Side-chain requirements of a minibinder against an Oceanospirillales glycerol acyltransferase

The target was a glycerol acyltransferase from Oceanospirillales, or possibly one domain of it, with the sequence: MHSTIFDSPFLKPALRRLCRKFLQAKGWQLDFSAIEGVDKGVLIGAPHTSNWDLPYALMLGFSQDMPIYWMGKVQIFKFPFRSLMMWLGGIPIDRSKSLNVVTQAASQFNNAEQLYLVIAPEGTRSQVDEWKTGFYHIAHQANVPILPAYIDWKTRQAGIYRSFSTTGNAEKDIAEIKSLYGDLLLRHKGNKY

The starting design was a minibinder of 89 residues: SEREEILRFLERHKRIIFEFLEELLREARSERRRERIRRIRRKMSRRFERAIEIVRRARDLGRAREFAFQAVFFLYMILYVEYMDIEED

The site on the target was largely helical and hydrophobic. It ran from Phe10, Leu11, Leu15, Leu18 and Phe22, across Trp52, Pro55 and Met59, to Ile76, Phe81 and Leu84, with polar groups supplied by Asn51, Lys78 and Arg125. The binder laid its third helix along this surface, supported by its first. Every structure and binding effect described here was computed by a predictive model, and none was measured.

Round 1. The starting design received E27L/Y80F/M84N. Binder Glu27 had formed a salt bridge with target Lys78, while Tyr80 lay against target Leu54 and Pro55, and Met84 against target Asn51. The combination was predicted to destabilize the complex severely and was discarded. No reliable binding mode emerged, perhaps because a charge pair, a hydroxyl and a long nonpolar side chain were lost together.

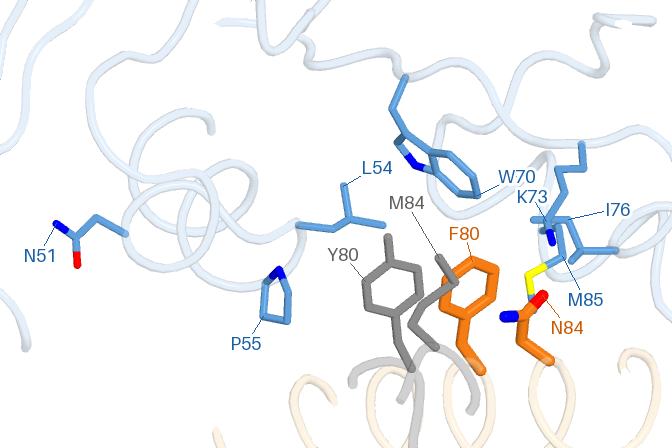
Y80F/M84N near target Asn51, Leu54 and Pro55, with old side chains in gray, new ones in orange and target residues in blue. Each close-up shows one of several predicted models, with close polar atoms joined by dashes; only those that persist from model to model count as bonds in the text.

Round 2. E19M/F73Y/M84H altered binder Glu19, which grazed target Pro80, Phe73, which rested on target Leu15 and Met59, and Met84, beside target Asn51. The variant greatly underperformed the starting design in silico, and its placement was uncertain. A tyrosine hydroxyl at position 73 may be costly to bury among nonpolar residues, although that mutation was not tested alone.

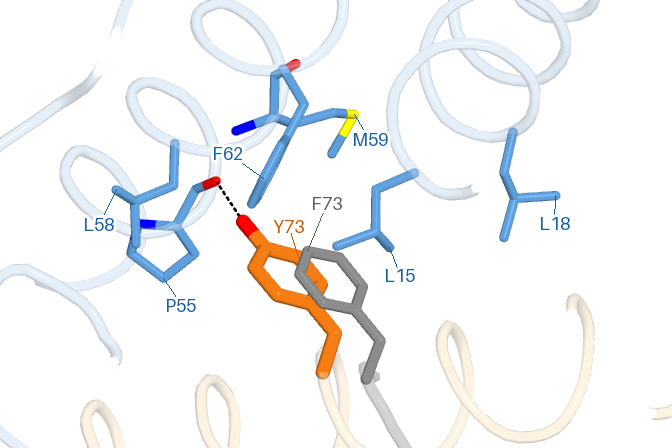
F73Y among target Leu15, Leu18, Met59 and Phe62.

Round 3. In the third helix, F74K/Y76F replaced Phe74, which touched target Phe22 and Met59, and Tyr76, which touched target Leu84. The pair was expected to reduce affinity relative to the start, though less drastically than the preceding sets. The new contacts could not be assigned, but a lysine charge would plausibly suit this hydrophobic patch poorly.

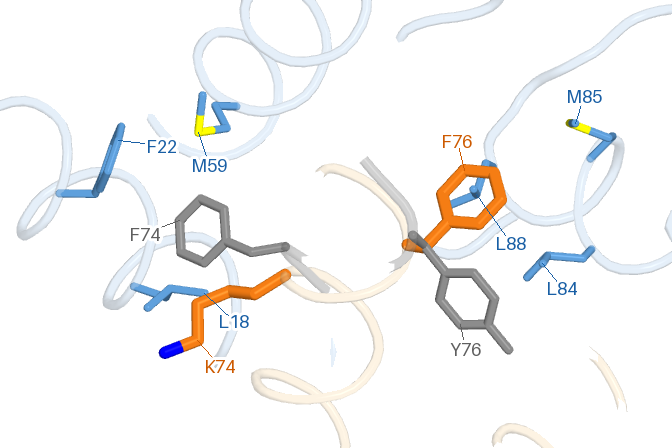
F74K/Y76F with target Phe22, Met59 and Leu84.

Round 4. Q70I/V81W/Y83H changed the binder residues that met target Leu18 (Gln70), Asn51 and Trp52 (Val81), and Ile76 (Tyr83). These mutations were predicted to be highly damaging, and the binder had no dependable position. One possible cause was that tryptophan needed far more room than the valine it replaced.

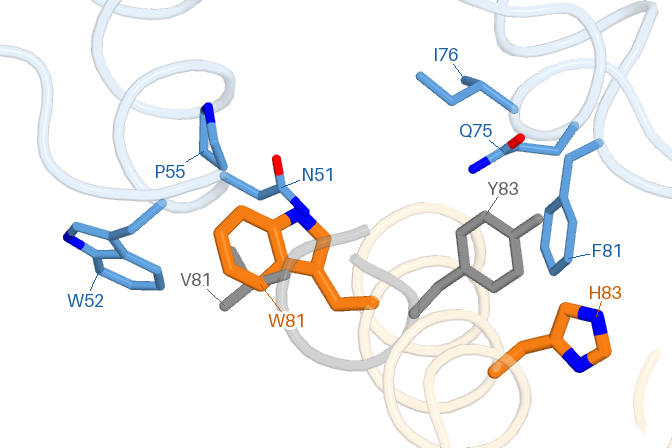
V81W/Y83H beside target Asn51, Trp52 and Ile76.

Round 5. F20V/F73E/V81Y combined a mutation at binder Phe20, the partner of target Phe81, with others at Phe73, on target Leu15 and Met59, and Val81, on target Asn51 and Trp52. A large loss of affinity was expected relative to the start. The geometry was unresolved, although burying a carboxylate in place of the Phe73 ring was a likely penalty.

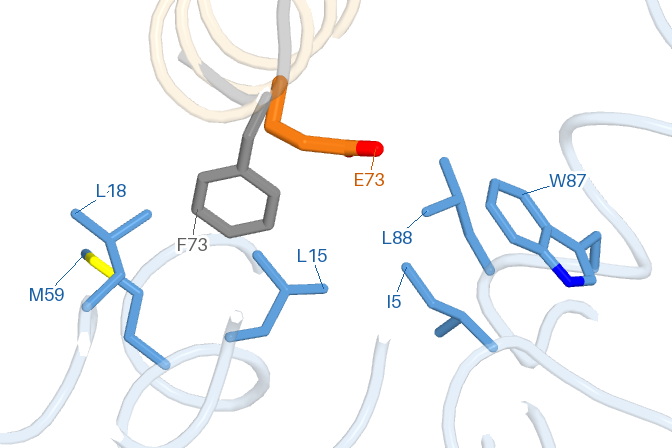
F73E, overlaid on the earlier design's pose, with target Leu15, Leu18 and Met59.

Round 6. Before F69W/M77S/M84T, binder Phe69 contacted target Phe10 and Leu11, Met77 reached target Pro55, Leu58 and Leu88, and Met84 adjoined target Asn51. The set was predicted to be strongly deleterious and gave no trustworthy complex. Serine and threonine may have been too short to replace the methionines, and tryptophan too bulky for position 69.

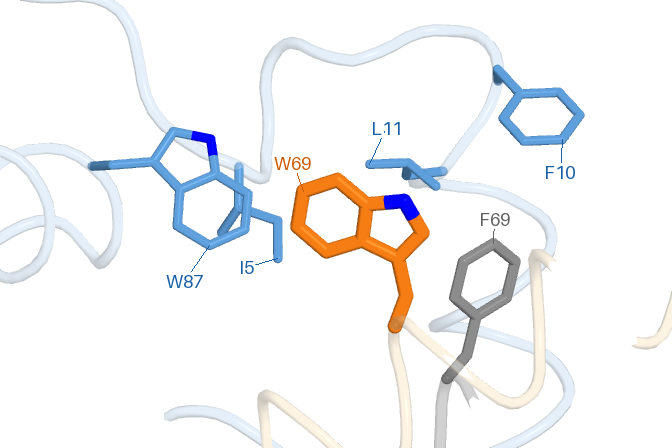
F69W near target Ile5, Phe10, Leu11 and Trp87.

Round 7. F69Q/Y83R exchanged two aromatic binder residues, Phe69 on target Phe10 and Leu11, and Tyr83 on target Ile76. In silico, the variant underperformed the start by a wide margin. Its contacts remained uncertain, but flexible polar side chains would probably cover these nonpolar surfaces less well than rings.

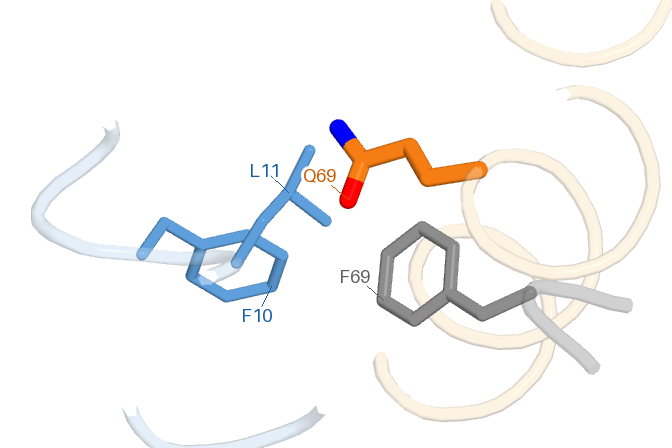
F69Q beside target Phe10 and Leu11.

Round 8. Of the binder residues changed by E5R/K43R/E88D, Glu5 and Lys43 had no persistent target contact, whereas Glu88 formed a hydrogen bond with target Asn51 and a salt bridge with target Arg125. The set was predicted to be beneficial, and the variant became the best design so far. Asp88 kept both interactions and also packed against that arginine. The shorter side chain may have held its charge more snugly, although the two new arginines could also have contributed.

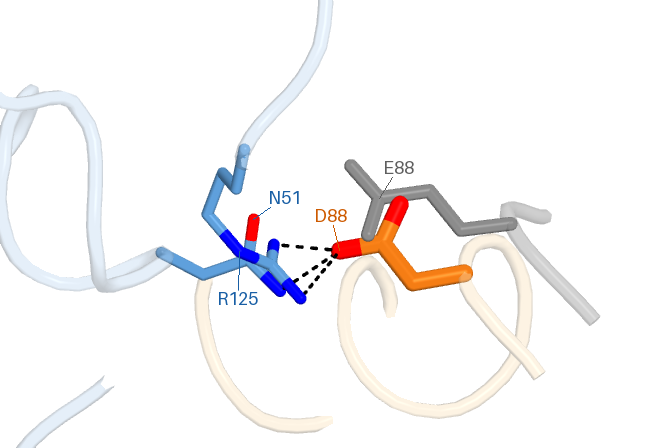
E88D with target Asn51 and Arg125.

Round 9. F20Y/F73W/M84Q was made on this new background. There, binder Phe20 touched target Pro80 and Phe81, and Phe73 was surrounded by target Leu15, Leu18, Cys19, Met59 and Phe62. Binder Met84 engaged target Asn51 through packing and a backbone hydrogen bond. The mutations were predicted to destabilize the complex greatly, leaving its arrangement in doubt. The larger rings may have fitted poorly, or glutamine may have been an inadequate substitute for methionine.

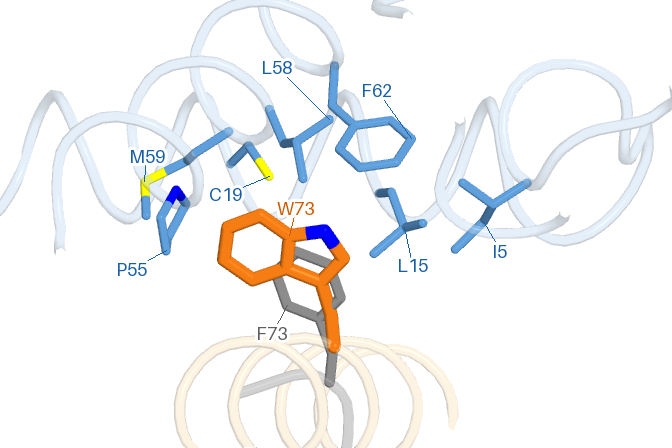
F73W among target Leu15, Cys19, Met59 and Phe62.

Round 10. E19L/F74I/M84N involved binder Glu19, now without a steady partner, Phe74, on target Leu18, Phe22 and Met59, and Met84, on target Asn51. Affinity was expected to fall far below that of the best design so far, and no credible placement was found. Isoleucine preserves hydrophobicity but might lack the reach of a ring, while asparagine is a poor helix former.

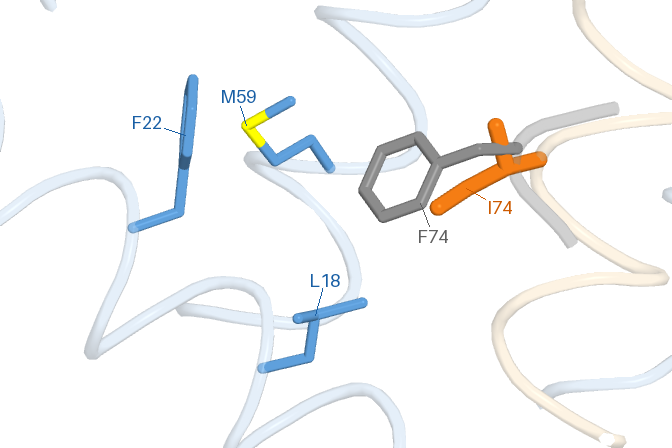
F74I facing target Leu18, Phe22 and Met59.

Round 11. E66D/M84P shortened binder Glu66, which formed a salt bridge with target Arg17, and replaced Met84 next to target Asn51. The pair was predicted to be severely damaging. The interface could not be modelled with confidence. Proline lacks a backbone amide hydrogen and may have distorted the end of the third helix.

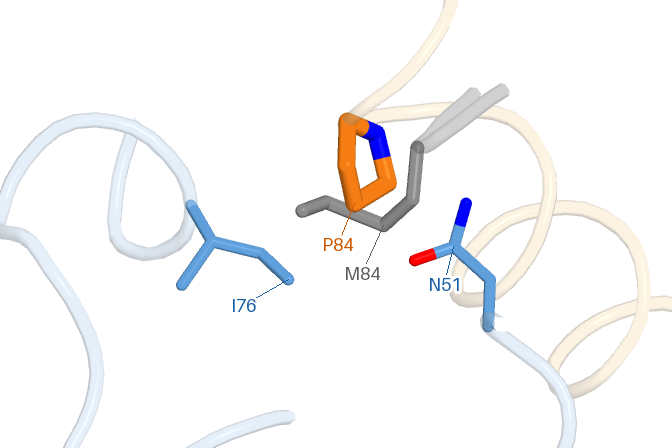
M84P, superposed on the earlier design's pose, near target Asn51 and Ile76.

Round 12. Y80M/M84Y swapped two binder residues a helical turn apart, Tyr80 on target Leu54, Pro55 and Ile76, and Met84 on target Asn51. The swap heavily underperformed the best design so far in silico and yielded no clear binding mode. Since composition was unchanged, the location of the ring and the flexible chain apparently mattered.

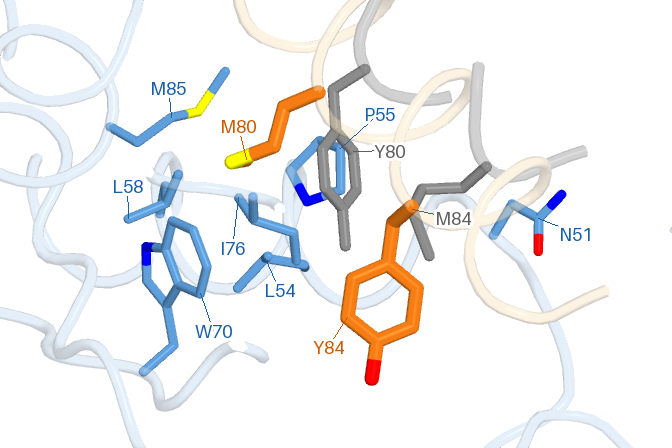
Y80M/M84Y with target Asn51, Leu54, Pro55 and Ile76.

Round 13. F20W/F73S/D85R altered binder Phe20, on target Pro80 and Phe81, Phe73, in the pocket around target Leu15 and Met59, and Asp85, hydrogen-bonded to target Asn51. The predicted effect was highly deleterious, and the new contacts were indeterminate. Serine would leave the pocket largely empty, and arginine could not accept a hydrogen bond as aspartate does, so either might have contributed.

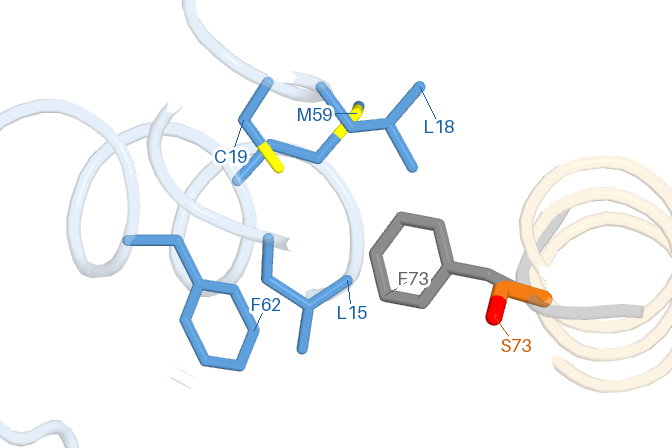
F73S, placed on the earlier design's pose, among target Leu15, Cys19, Met59 and Phe62.

Round 14. Y80R/M84V returned to binder Tyr80, against target Leu54, Pro55 and Ile76, and Met84, against target Asn51. These mutations were expected to reduce affinity sharply. Without a reliable structure, the likeliest explanations were a charge in nonpolar surroundings and a short, branched residue less suited to the helix.

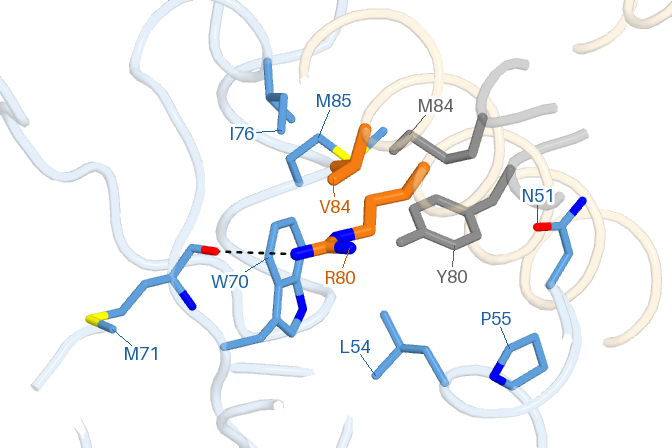
Y80R/M84V near target Asn51, Leu54, Pro55 and Trp70.

Round 15. V81A/D88P replaced binder Val81, which contacted target Asn51, Trp52 and Pro55, and Asp88, which engaged target Asn51 and Arg125. Major destabilization of the complex was predicted, with no well-defined orientation for the binder. Reduced packing at position 81 and loss of the carboxylate at 88 were both plausible causes.

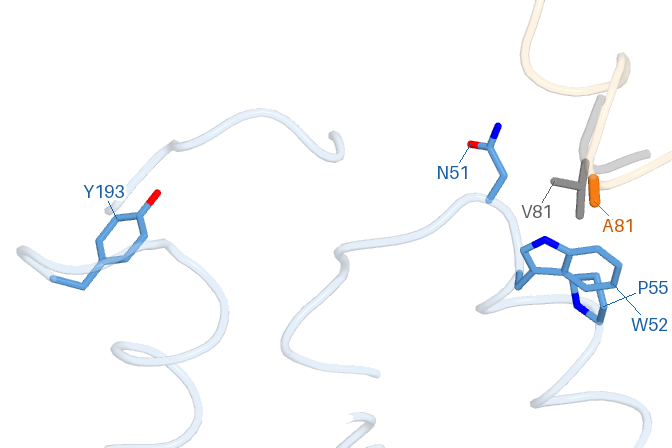
V81A beside target Asn51, Trp52 and Pro55.

Round 16. M44K/Q70E changed Met44 in the binder's second helix, which had no lasting target contact, and Gln70, which lay on target Leu18. The pair was predicted to be highly advantageous and was carried forward in the best design so far. Lys44 remained outside the interface, and Glu70 still met the same leucine. Elsewhere, binder Phe9 gained target Phe10 and Leu11, and binder Phe20 gained target Leu84, while binder Phe69 and Leu79 lost target Leu15 and Phe81, respectively. This suggested a small reseating of the helices, but the local contacts did not explain the gain, and neither mutation could be credited alone.

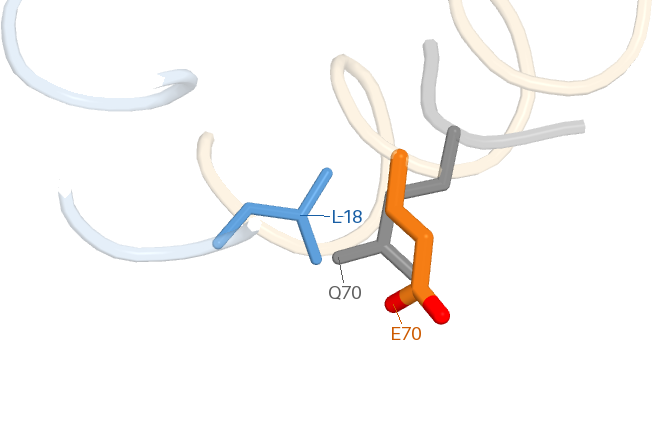
Q70E next to target Leu18.

Round 17. F73L/Y80R was applied to the updated design. Its Phe73 contacted target Ile5, Leu15, Cys19, Met59 and Phe62, and its Tyr80 contacted target Leu54, Pro55, Trp70, Met85 and Leu88. The variant underperformed greatly in silico and could not be placed with certainty. Leucine may have underfilled the first pocket, while arginine brought charge into the second.

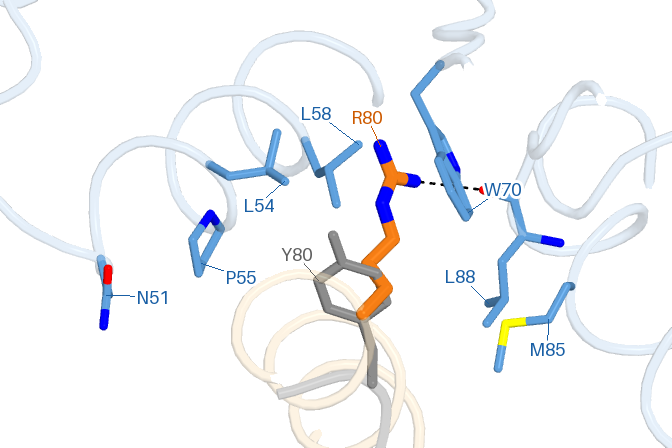
Y80R among target Leu54, Pro55, Trp70, Met85 and Leu88.

Round 18. E70F/F74V/D85E changed binder Glu70, on target Leu18, Phe74, on target Leu18, Phe22 and Met59, and Asp85, hydrogen-bonded to target Asn51. The set was predicted to be strongly deleterious and was not retained. Phe70 reached target Leu18 and Phe22, but Val74 made no consistent contact and Glu85 only brushed target Asn51. Binder Phe73 traded target Cys19 for Leu58, and binder Phe9 and Glu27 lost target Phe10 and Phe81, respectively. The added ring apparently could not compensate for the lost packing and hydrogen bond.

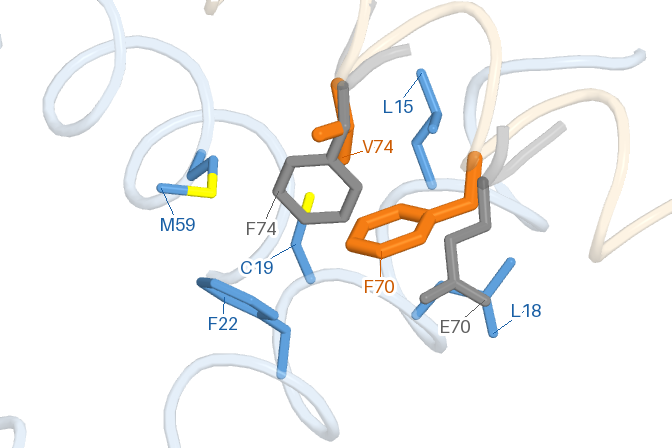
E70F/F74V facing target Leu18, Phe22 and Met59.

The best design overall came from round 16, carried E5R/K43R/M44K/Q70E/E88D, and far outperformed the start in silico, with a confidently predicted interface. Its sequence was: SERERILRFLERHKRIIFEFLEELLREARSERRRERIRRIRRRKSRRFERAIEIVRRARDLGRAREFAFEAVFFLYMILYVEYMDIEDD

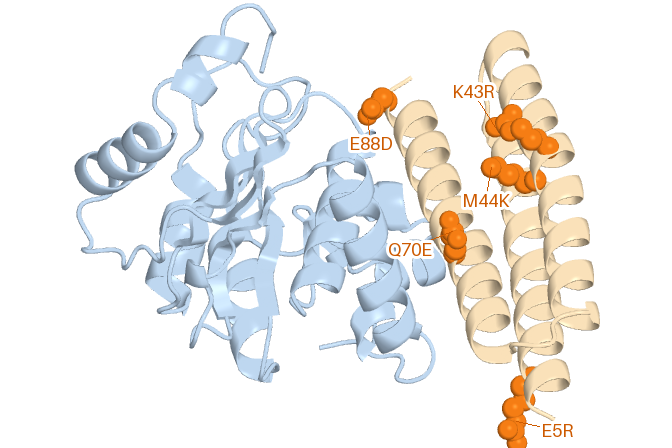
The whole final complex, with the target in pale blue, the binder in pale orange and side chains that differ from the start as orange spheres.

The predictions favored a binder whose third helix presents a closely fitted hydrophobic face. Phenylalanine suited binder position 69 against target Phe10 and Leu11, position 73 in the pocket around target Leu15 and Met59, and position 74 against target Leu18 and Phe22. Further along, binder Met77 and Tyr80 covered the region around target Pro55, the compact Val81 met target Trp52, and Tyr83 both packed against target Ile76 and hydrogen-bonded to its backbone. From the first helix, Phe9 and Phe20 extended the aromatic coverage.

Around this core, the favored design met target Asn51 with Met84 and two short acids, Asp85 and Asp88. It also paired binder Glu66 with target Arg17, and binder Glu27 and Glu87 with target Lys78. The earlier salt bridge to target Arg125 was not among its final contacts.

The predictions disfavored every combination that put charge into the hydrophobic face, resized its rings or Val81, introduced proline, or replaced Met84. Because mutations always came in groups, these are patterns rather than proven effects of single residues. Both predicted gains left the core side chains intact, and each joined a conservative mutation to an acidic interface residue with basic residues placed away from the target.